Biochemist: The target is an AsnC family transcriptional regulator from Rhodobacterales, possibly just one domain of it.

Target sequence: MDRHRRGRFEKDGDVDLDPTNRRILAELARNARQSTAAIARAVHLSRQAVQDRIRAMEDQNIITGYHAAVTEAAAPLRAMILLQFATRPCAPALTWLSEVSGITYVASLAGEWDAMAMIAVADTDALTQLNDQIAKSPLIERAQSQIILKEQR

Starting minibinder: GRDEYLARLYISARAARDDGDPEARRFLLASWEEMERGLREAEAAGAPPDAPIPLRTPDGEDVEVTLALLQRMVDYFRGFAEAVRAQ

The predicted pose of the binder on its target:
Amino acid sequence: MDRHRRGRFEKDGDVDLDPTNRRILAELARNARQSTAAIARAVHLSRQAVQDRIRAMEDQNIITGYHAAVTEAAAPLRAMILLQFATRPCAPALTWLSEVSGITYVASLAGEWDAMAMIAVADTDALTQLNDQIAKSPLIERAQSQIILKEQR
Amino acid sequence: GRDEYLARLYISARAARDDGDPEARRFLLASWEEMERGLREAEAAGAPPDAPIPLRTPDGEDVEVTLALLQRMVDYFRGFAEAVRAQ
Repeated sequence: MDRHRRGRFEKDGDVDLDPTNRRILAELARNARQSTAAIARAVHLSRQAVQDRIRAMEDQNIITGYHAAVTEAAAPLRAMILLQFATRPCAPALTWLSEVSGITYVASLAGEWDAMAMIAVADTDALTQLNDQIAKSPLIERAQSQIILKEQR
Repeated sequence: GRDEYLARLYISARAARDDGDPEARRFLLASWEEMERGLREAEAAGAPPDAPIPLRTPDGEDVEVTLALLQRMVDYFRGFAEAVRAQ
């Protein structure tokens, strides 16, 4: 591959944003509903320059979307679980895990653990049932769960 | 080996139940019969939970599981085997 002729080619670690765009992205990550004027003050640009940069980043899919963080009123108990799978390849166990009720996020890991999952359930009885389901599974070699006491958003 | 067999068994159980795949059905039901045989023999022998239990896969491979794992396999795959037989 001709790396010198491919300025638009994207790889891990090759996404190139100028420092001002990175600062705008950081402001949006902190609060996407703040005004263009507030972002402009924070990054020392005019409102129009910020608006133009945001629009360009949206058009280029550098900003791929915006999302609200909402409470899980029906499932207020949060936990995290680390897992080692009994299967190789791991993909079938990942698929199984993603379908377990109460699991809201699954990630494959490098290292000692094969995966982590985030759990949201109604109460400690539901957490116990989920842990029991995992312990009974022949696809899981080992699991370790932790209740989340506080999340910093 | 064992880890690959478990992966294939899960995939086959899903395909047999959900899609009616005839090869997956054969693999699941043959595995189920072997697991039931292995469990029955281990229980008759009074084997401890960590005892190695040999199983013959439908492809003729020998794999080994602990009795504890075999029990989880039987409990988990029973519903798949029953659903597939009712088809």

Structural biologist: All structures and binding effects here are computed, not measured.

Biochemist: The first step is R72Q. In the binder's helix 3, R72 rests against the target's K136 and P138. Would this replacement make the binder better?

Structural biologist: Probably not; it looks far worse, with no reliable bound arrangement predicted. Glutamine is shorter and uncharged, so arginine's reach or charge may matter.

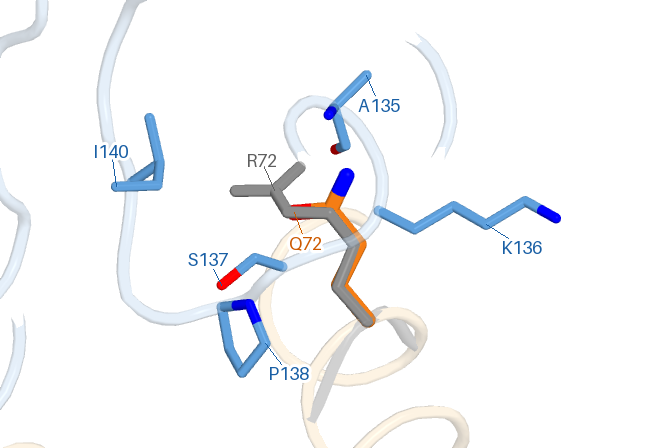
R72Q overlaid on the earlier pose, with the old side chain gray, the new one orange, and target residues including K136 and P138 blue. These views use one predicted model apiece and draw its polar contacts as dashes; the text goes by what most predictions agree on, which may be fewer bonds.

Biochemist: In helix 1, the binder's D3 touches target loop residues A86, T87 and R88, and forms a backbone-to-backbone hydrogen bond with R88. Is binding diminished in the D3I variant?

Structural biologist: Yes, predicted binding drops sharply, and no convincing complex emerges. Isoleucine is hydrophobic and branches next to the backbone, which might disturb that close approach to the loop.

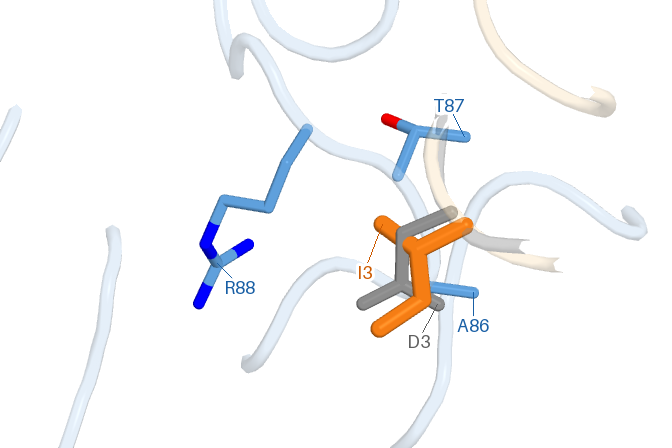
D3I beside target residues A86, T87 and R88.

Biochemist: True or false: R72A, which trims the binder side chain lying against the target's K136 and P138, changes binding very little.

Structural biologist: False; modelled binding deteriorates badly, and the binder's placement becomes uncertain. Alanine suits a helix, so the likelier problem is the missing arginine contacts.

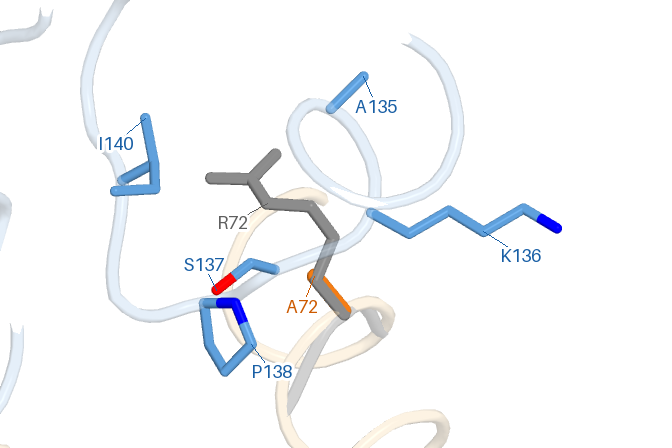
R72A laid onto the earlier pose, near target residues K136 and P138.

Biochemist: Consider M73W, where the binder's helix 3 methionine meets the target's P138. Does it raise, lower or preserve binding?

Structural biologist: It is predicted to lower it greatly, leaving no dependable pose. A flexible methionine can mould itself around a proline, whereas tryptophan's rigid rings may not fit.

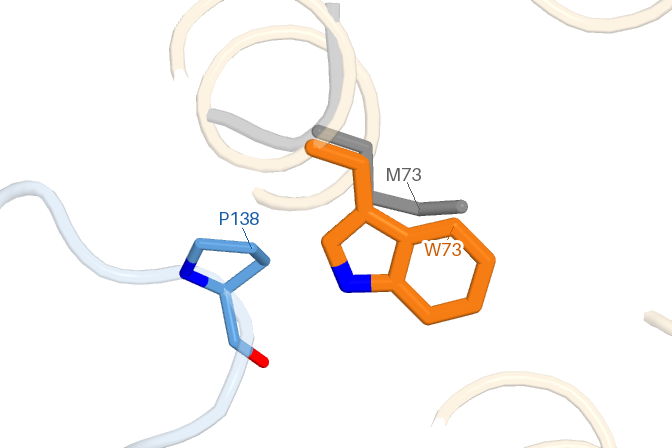
M73W superimposed on the earlier pose, beside target residue P138.

Biochemist: Would R72G, removing the side chain that touches the target's K136 and P138, make the binder better?

Structural biologist: Probably not; it looks much worse and has no clear docking position. Glycine offers nothing to replace those contacts and may also loosen helix 3.

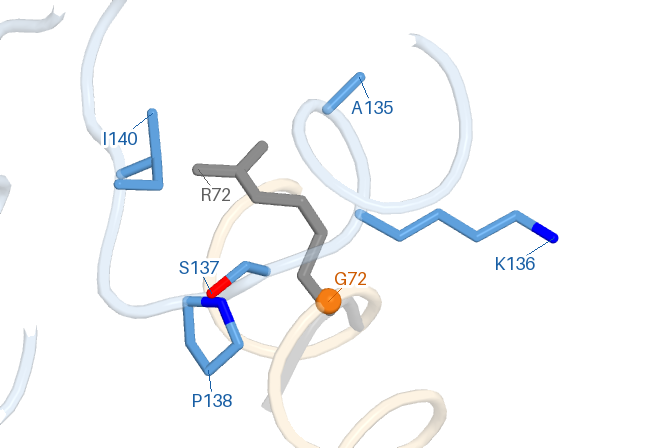
R72G near target residues K136, S137 and P138.

Biochemist: Is binding diminished when R72N puts a small amide in place of that same binder arginine, beside the target's K136 and P138?

Structural biologist: Yes, severely, according to the prediction, which gives no trustworthy complex. Asparagine is shorter still than glutamine, and polarity alone seems insufficient here.

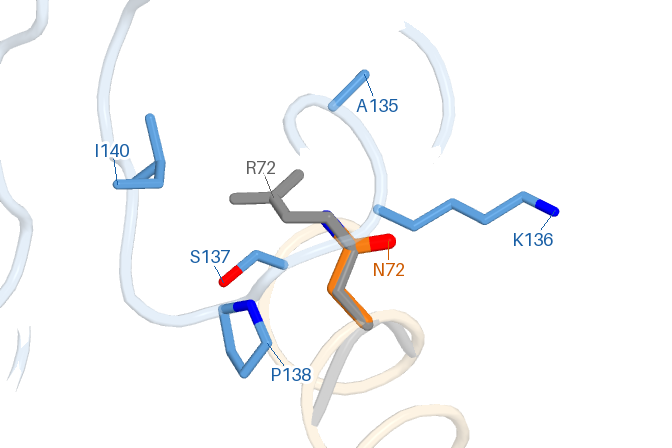
R72N overlaid on the earlier pose, near target residues K136 and P138.

Biochemist: True or false: M73R, replacing the binder methionine against the target's P138, changes binding very little.

Structural biologist: False; computed binding falls steeply, and the pose is unresolved. Burying a charge against proline is probably costly. Together with tryptophan, this suggests a need for a moderately sized nonpolar side chain.

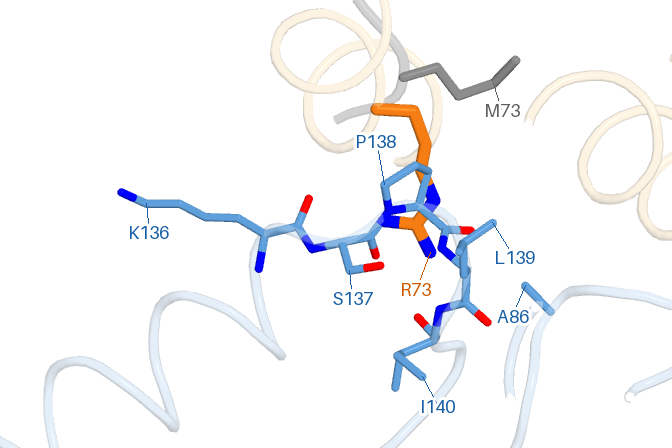
M73R laid onto the earlier pose, near target residues S137, P138 and L139.

Biochemist: Consider R14Q. The binder's R14, in helix 1, forms a salt bridge with the target's E99. Does the replacement raise, lower or preserve binding?

Structural biologist: It lowers predicted binding a great deal, with no credible bound structure. Neutral glutamine cannot form a salt bridge, so that charge pair may be an important anchor.

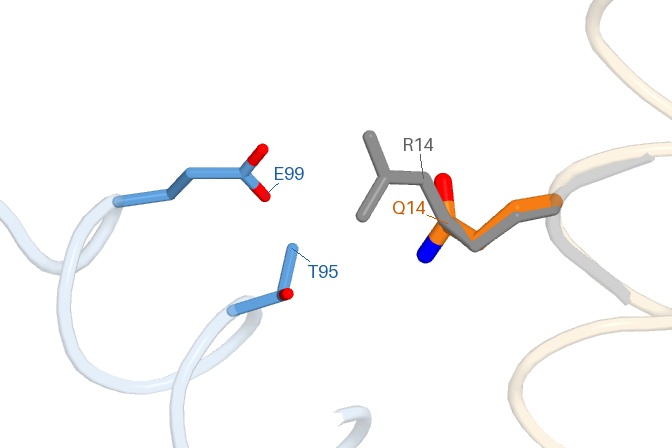
R14Q superimposed on the earlier pose, near target residues T95 and E99.

Biochemist: The binder's A7, also in helix 1, sits against the target's T87. Would A7L make the binder better?

Structural biologist: Probably not; it looks far worse and cannot be placed with confidence. Alanine likely lets the helix lie close to the target loop, where leucine would need more room.

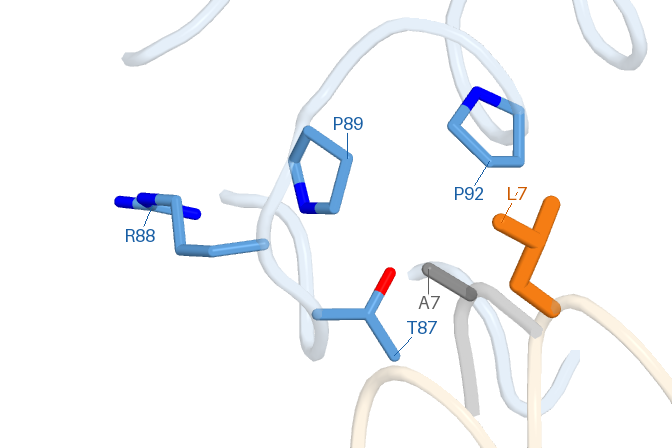
A7L beside target residues T87, R88, P89 and P92.

Biochemist: R72Y swaps the binder arginine contacting the target's K136 and P138 for an aromatic residue. Is binding diminished?

Structural biologist: Yes, it is expected to be much weaker, and no well-defined complex appears. Size alone apparently cannot substitute for arginine's flexible chain and charged tip. The starting design remains the current lead.

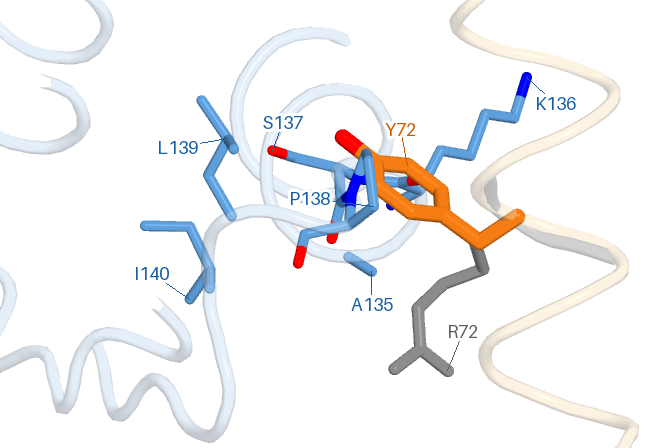
R72Y overlaid on the earlier pose, near target residues K136, P138 and L139.

Biochemist: D3R replaces the binder aspartate lying along the target's A86, T87 and R88. True or false: compared with the current lead, binding changes very little.

Structural biologist: False; predicted binding improves, and D3R is carried forward. The binder's R3 keeps those contacts, including the backbone bond to R88, and adds a hydrogen bond to the target's F85 backbone. That bond or the removal of aspartate might help, despite the new positive charge near the target's R88.

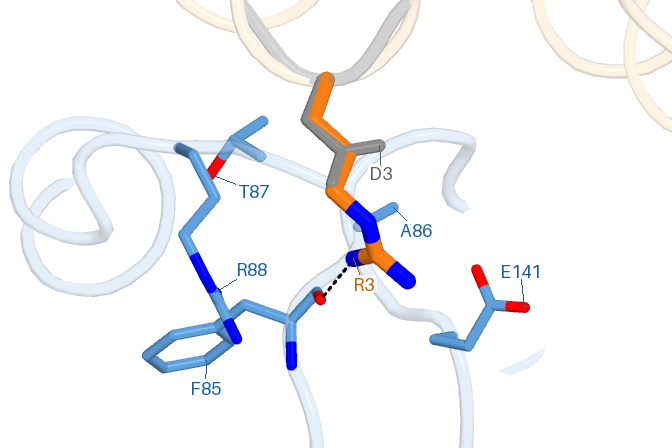
D3R among target residues F85, A86, T87 and R88.

Biochemist: Consider Y10L. In helix 1, the binder's Y10 nestles against the target's P92, W96 and L139. Does leucine raise, lower or preserve binding?

Structural biologist: It roughly preserves modelled binding, so the current lead keeps tyrosine. Leucine still reaches the target's P92 and L139 but loses W96, suggesting that hydrophobic contact matters more here than an aromatic ring.

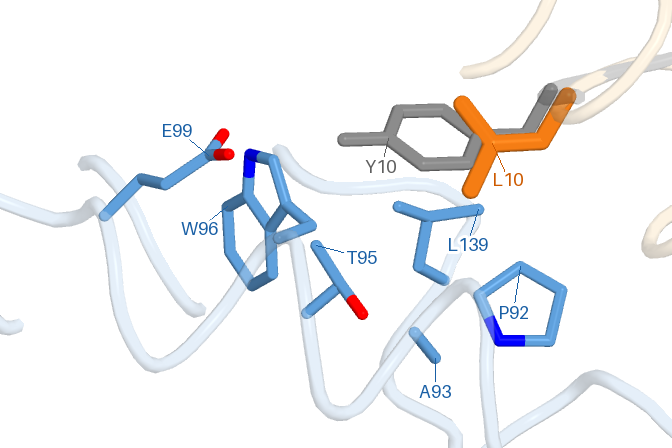
Y10L near target residues P92, W96 and L139.

Biochemist: In the current lead, R72 touches the target's K136 and P138 and also hydrogen-bonds to its S137 backbone. Would R72E make the binder better?

Structural biologist: Probably not; it looks much worse, without a reliable pose. Glutamate might seem a partner for the target's K136, but it is shorter than arginine and cannot donate a hydrogen bond to a backbone carbonyl, which may contribute.

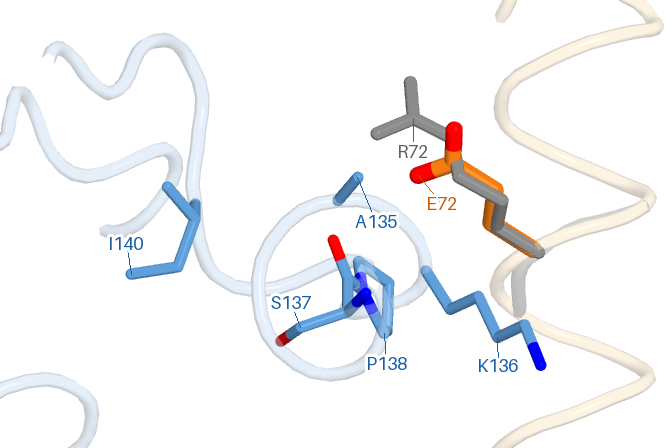
R72E laid onto the earlier pose, near target residues K136, S137 and P138.

Biochemist: The binder's L69, in helix 3, leans on the target's P138. Is binding diminished in the L69F variant?

Structural biologist: Yes, predicted binding is diminished, so leucine stays. Phenylalanine still meets P138, and the binder's R72 gains a hydrogen bond to the target's A135 backbone. These contacts do not explain the decline.

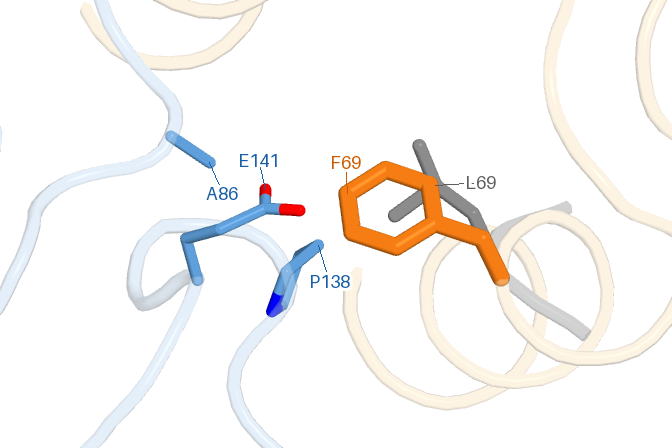
L69F near target residues A86, P138 and E141.

Biochemist: The binder's R3 bonds to the target's F85 and R88 backbones and touches A86, T87 and R88. True or false: R3S changes binding very little.

Structural biologist: True, as computed, and the current lead retains arginine. Serine keeps the target's T87 and R88 contacts and the R88 backbone bond, while losing F85, A86 and the close pairing of like charges. Those changes may offset each other, or the earlier gain may have come mostly from exchanging aspartate for a polar residue without negative charge.

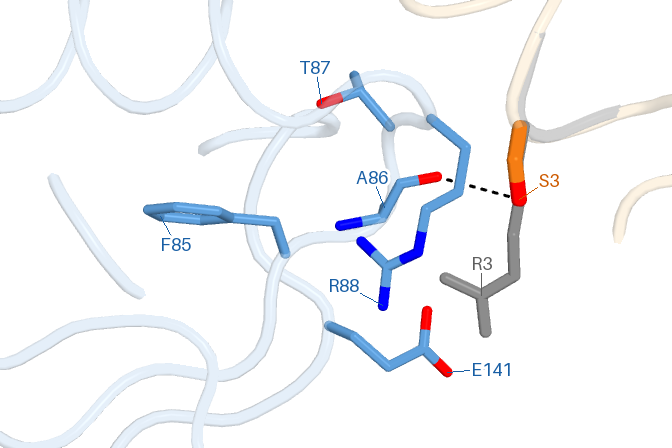
R3S beside target residues F85, A86, T87 and R88.

Biochemist: Consider A7E, at the binder alanine facing the target's T87. Does it raise, lower or preserve binding?

Structural biologist: It lowers expected binding drastically, and no convincing arrangement is found. Both leucine and glutamate fare badly here, which points to limited space; burying a charge could add to the cost.

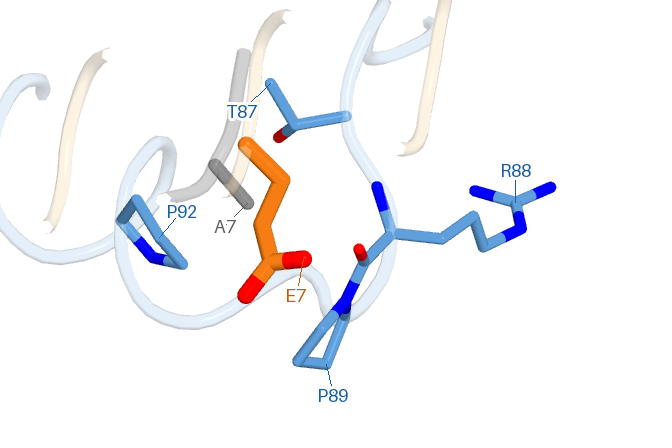
A7E near target residues T87, R88, P89 and P92.

Biochemist: Would R72D make the binder better? It replaces the arginine that contacts the target's K136, P138 and S137 backbone.

Structural biologist: Probably not; it looks far worse, and its position on the target is uncertain. Aspartate, like every other replacement tried here, lacks the combination of length and positive charge that this site seems to favor.

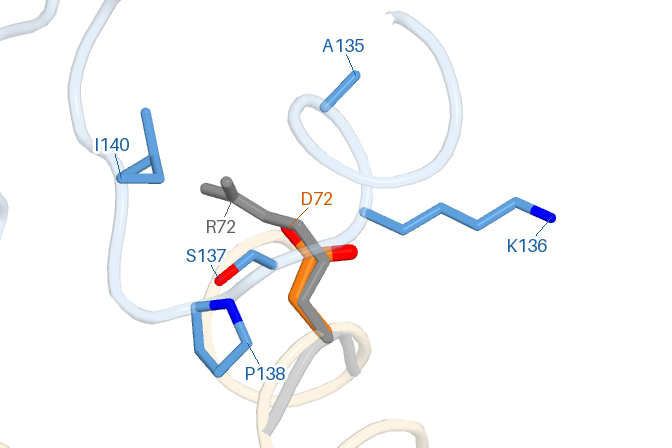
R72D superimposed on the earlier pose, near target residues K136, S137 and P138.

Biochemist: The binder's Y76, in helix 3, touches the target's P138. Is binding diminished in the Y76F variant?

Structural biologist: No; predicted binding is enhanced, and Y76F joins the current lead. Phenylalanine keeps the target's P138 and also reaches its W96 and L139. Without the hydroxyl, the ring can probably settle further into this hydrophobic patch.

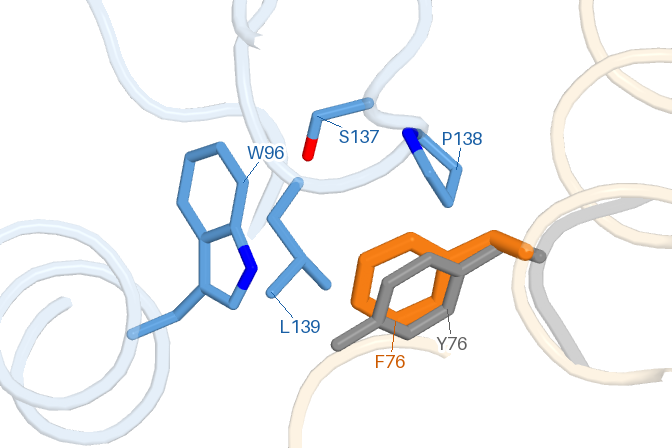
Y76F among target residues W96, P138 and L139.

Biochemist: Which design comes out best overall?

Structural biologist: The one carrying D3R and Y76F. It is predicted to bind far better than the starting design, with a confidently modelled interface.

Its sequence: GRREYLARLYISARAARDDGDPEARRFLLASWEEMERGLREAEAAGAPPDAPIPLRTPDGEDVEVTLALLQRMVDFFRGFAEAVRAQ

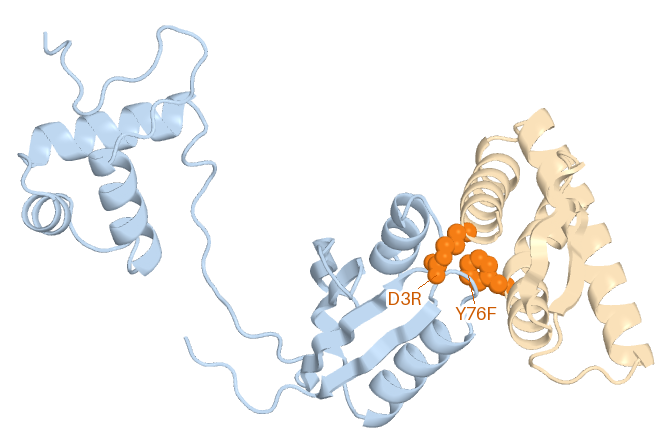
The whole final complex, with the target pale blue, the binder pale orange, and the side chains changed by D3R and Y76F as orange spheres.

Biochemist: What does this target want from a binder?

Structural biologist: The predictions favor nonpolar side chains over the target's P92, W96, P138 and L139. From the binder's helix 3, L69, M73 and F76 gather around P138, with phenylalanine preferred to tyrosine at 76. From helix 1, Y10 and I11 cover P92, and leucine serves about as well at 10.

Around that patch, they favor arginine at binder position 14, paired with the target's E99, and at 72, although in the final model R72 touches only the target's K136, so its contacts do not fully explain that preference. Along the target's A86 to R88 loop, the binder does best with a small alanine at 7 and arginine or serine at 3. The binder's R2 also pairs with the target's E141, and its E4 touches the target's R88, but these two positions, like 11, are untested.

On the binder, the predictions argue against replacing R72, neutralizing R14, enlarging A7, or placing isoleucine at 3, phenylalanine at 69, or tryptophan or arginine at 73.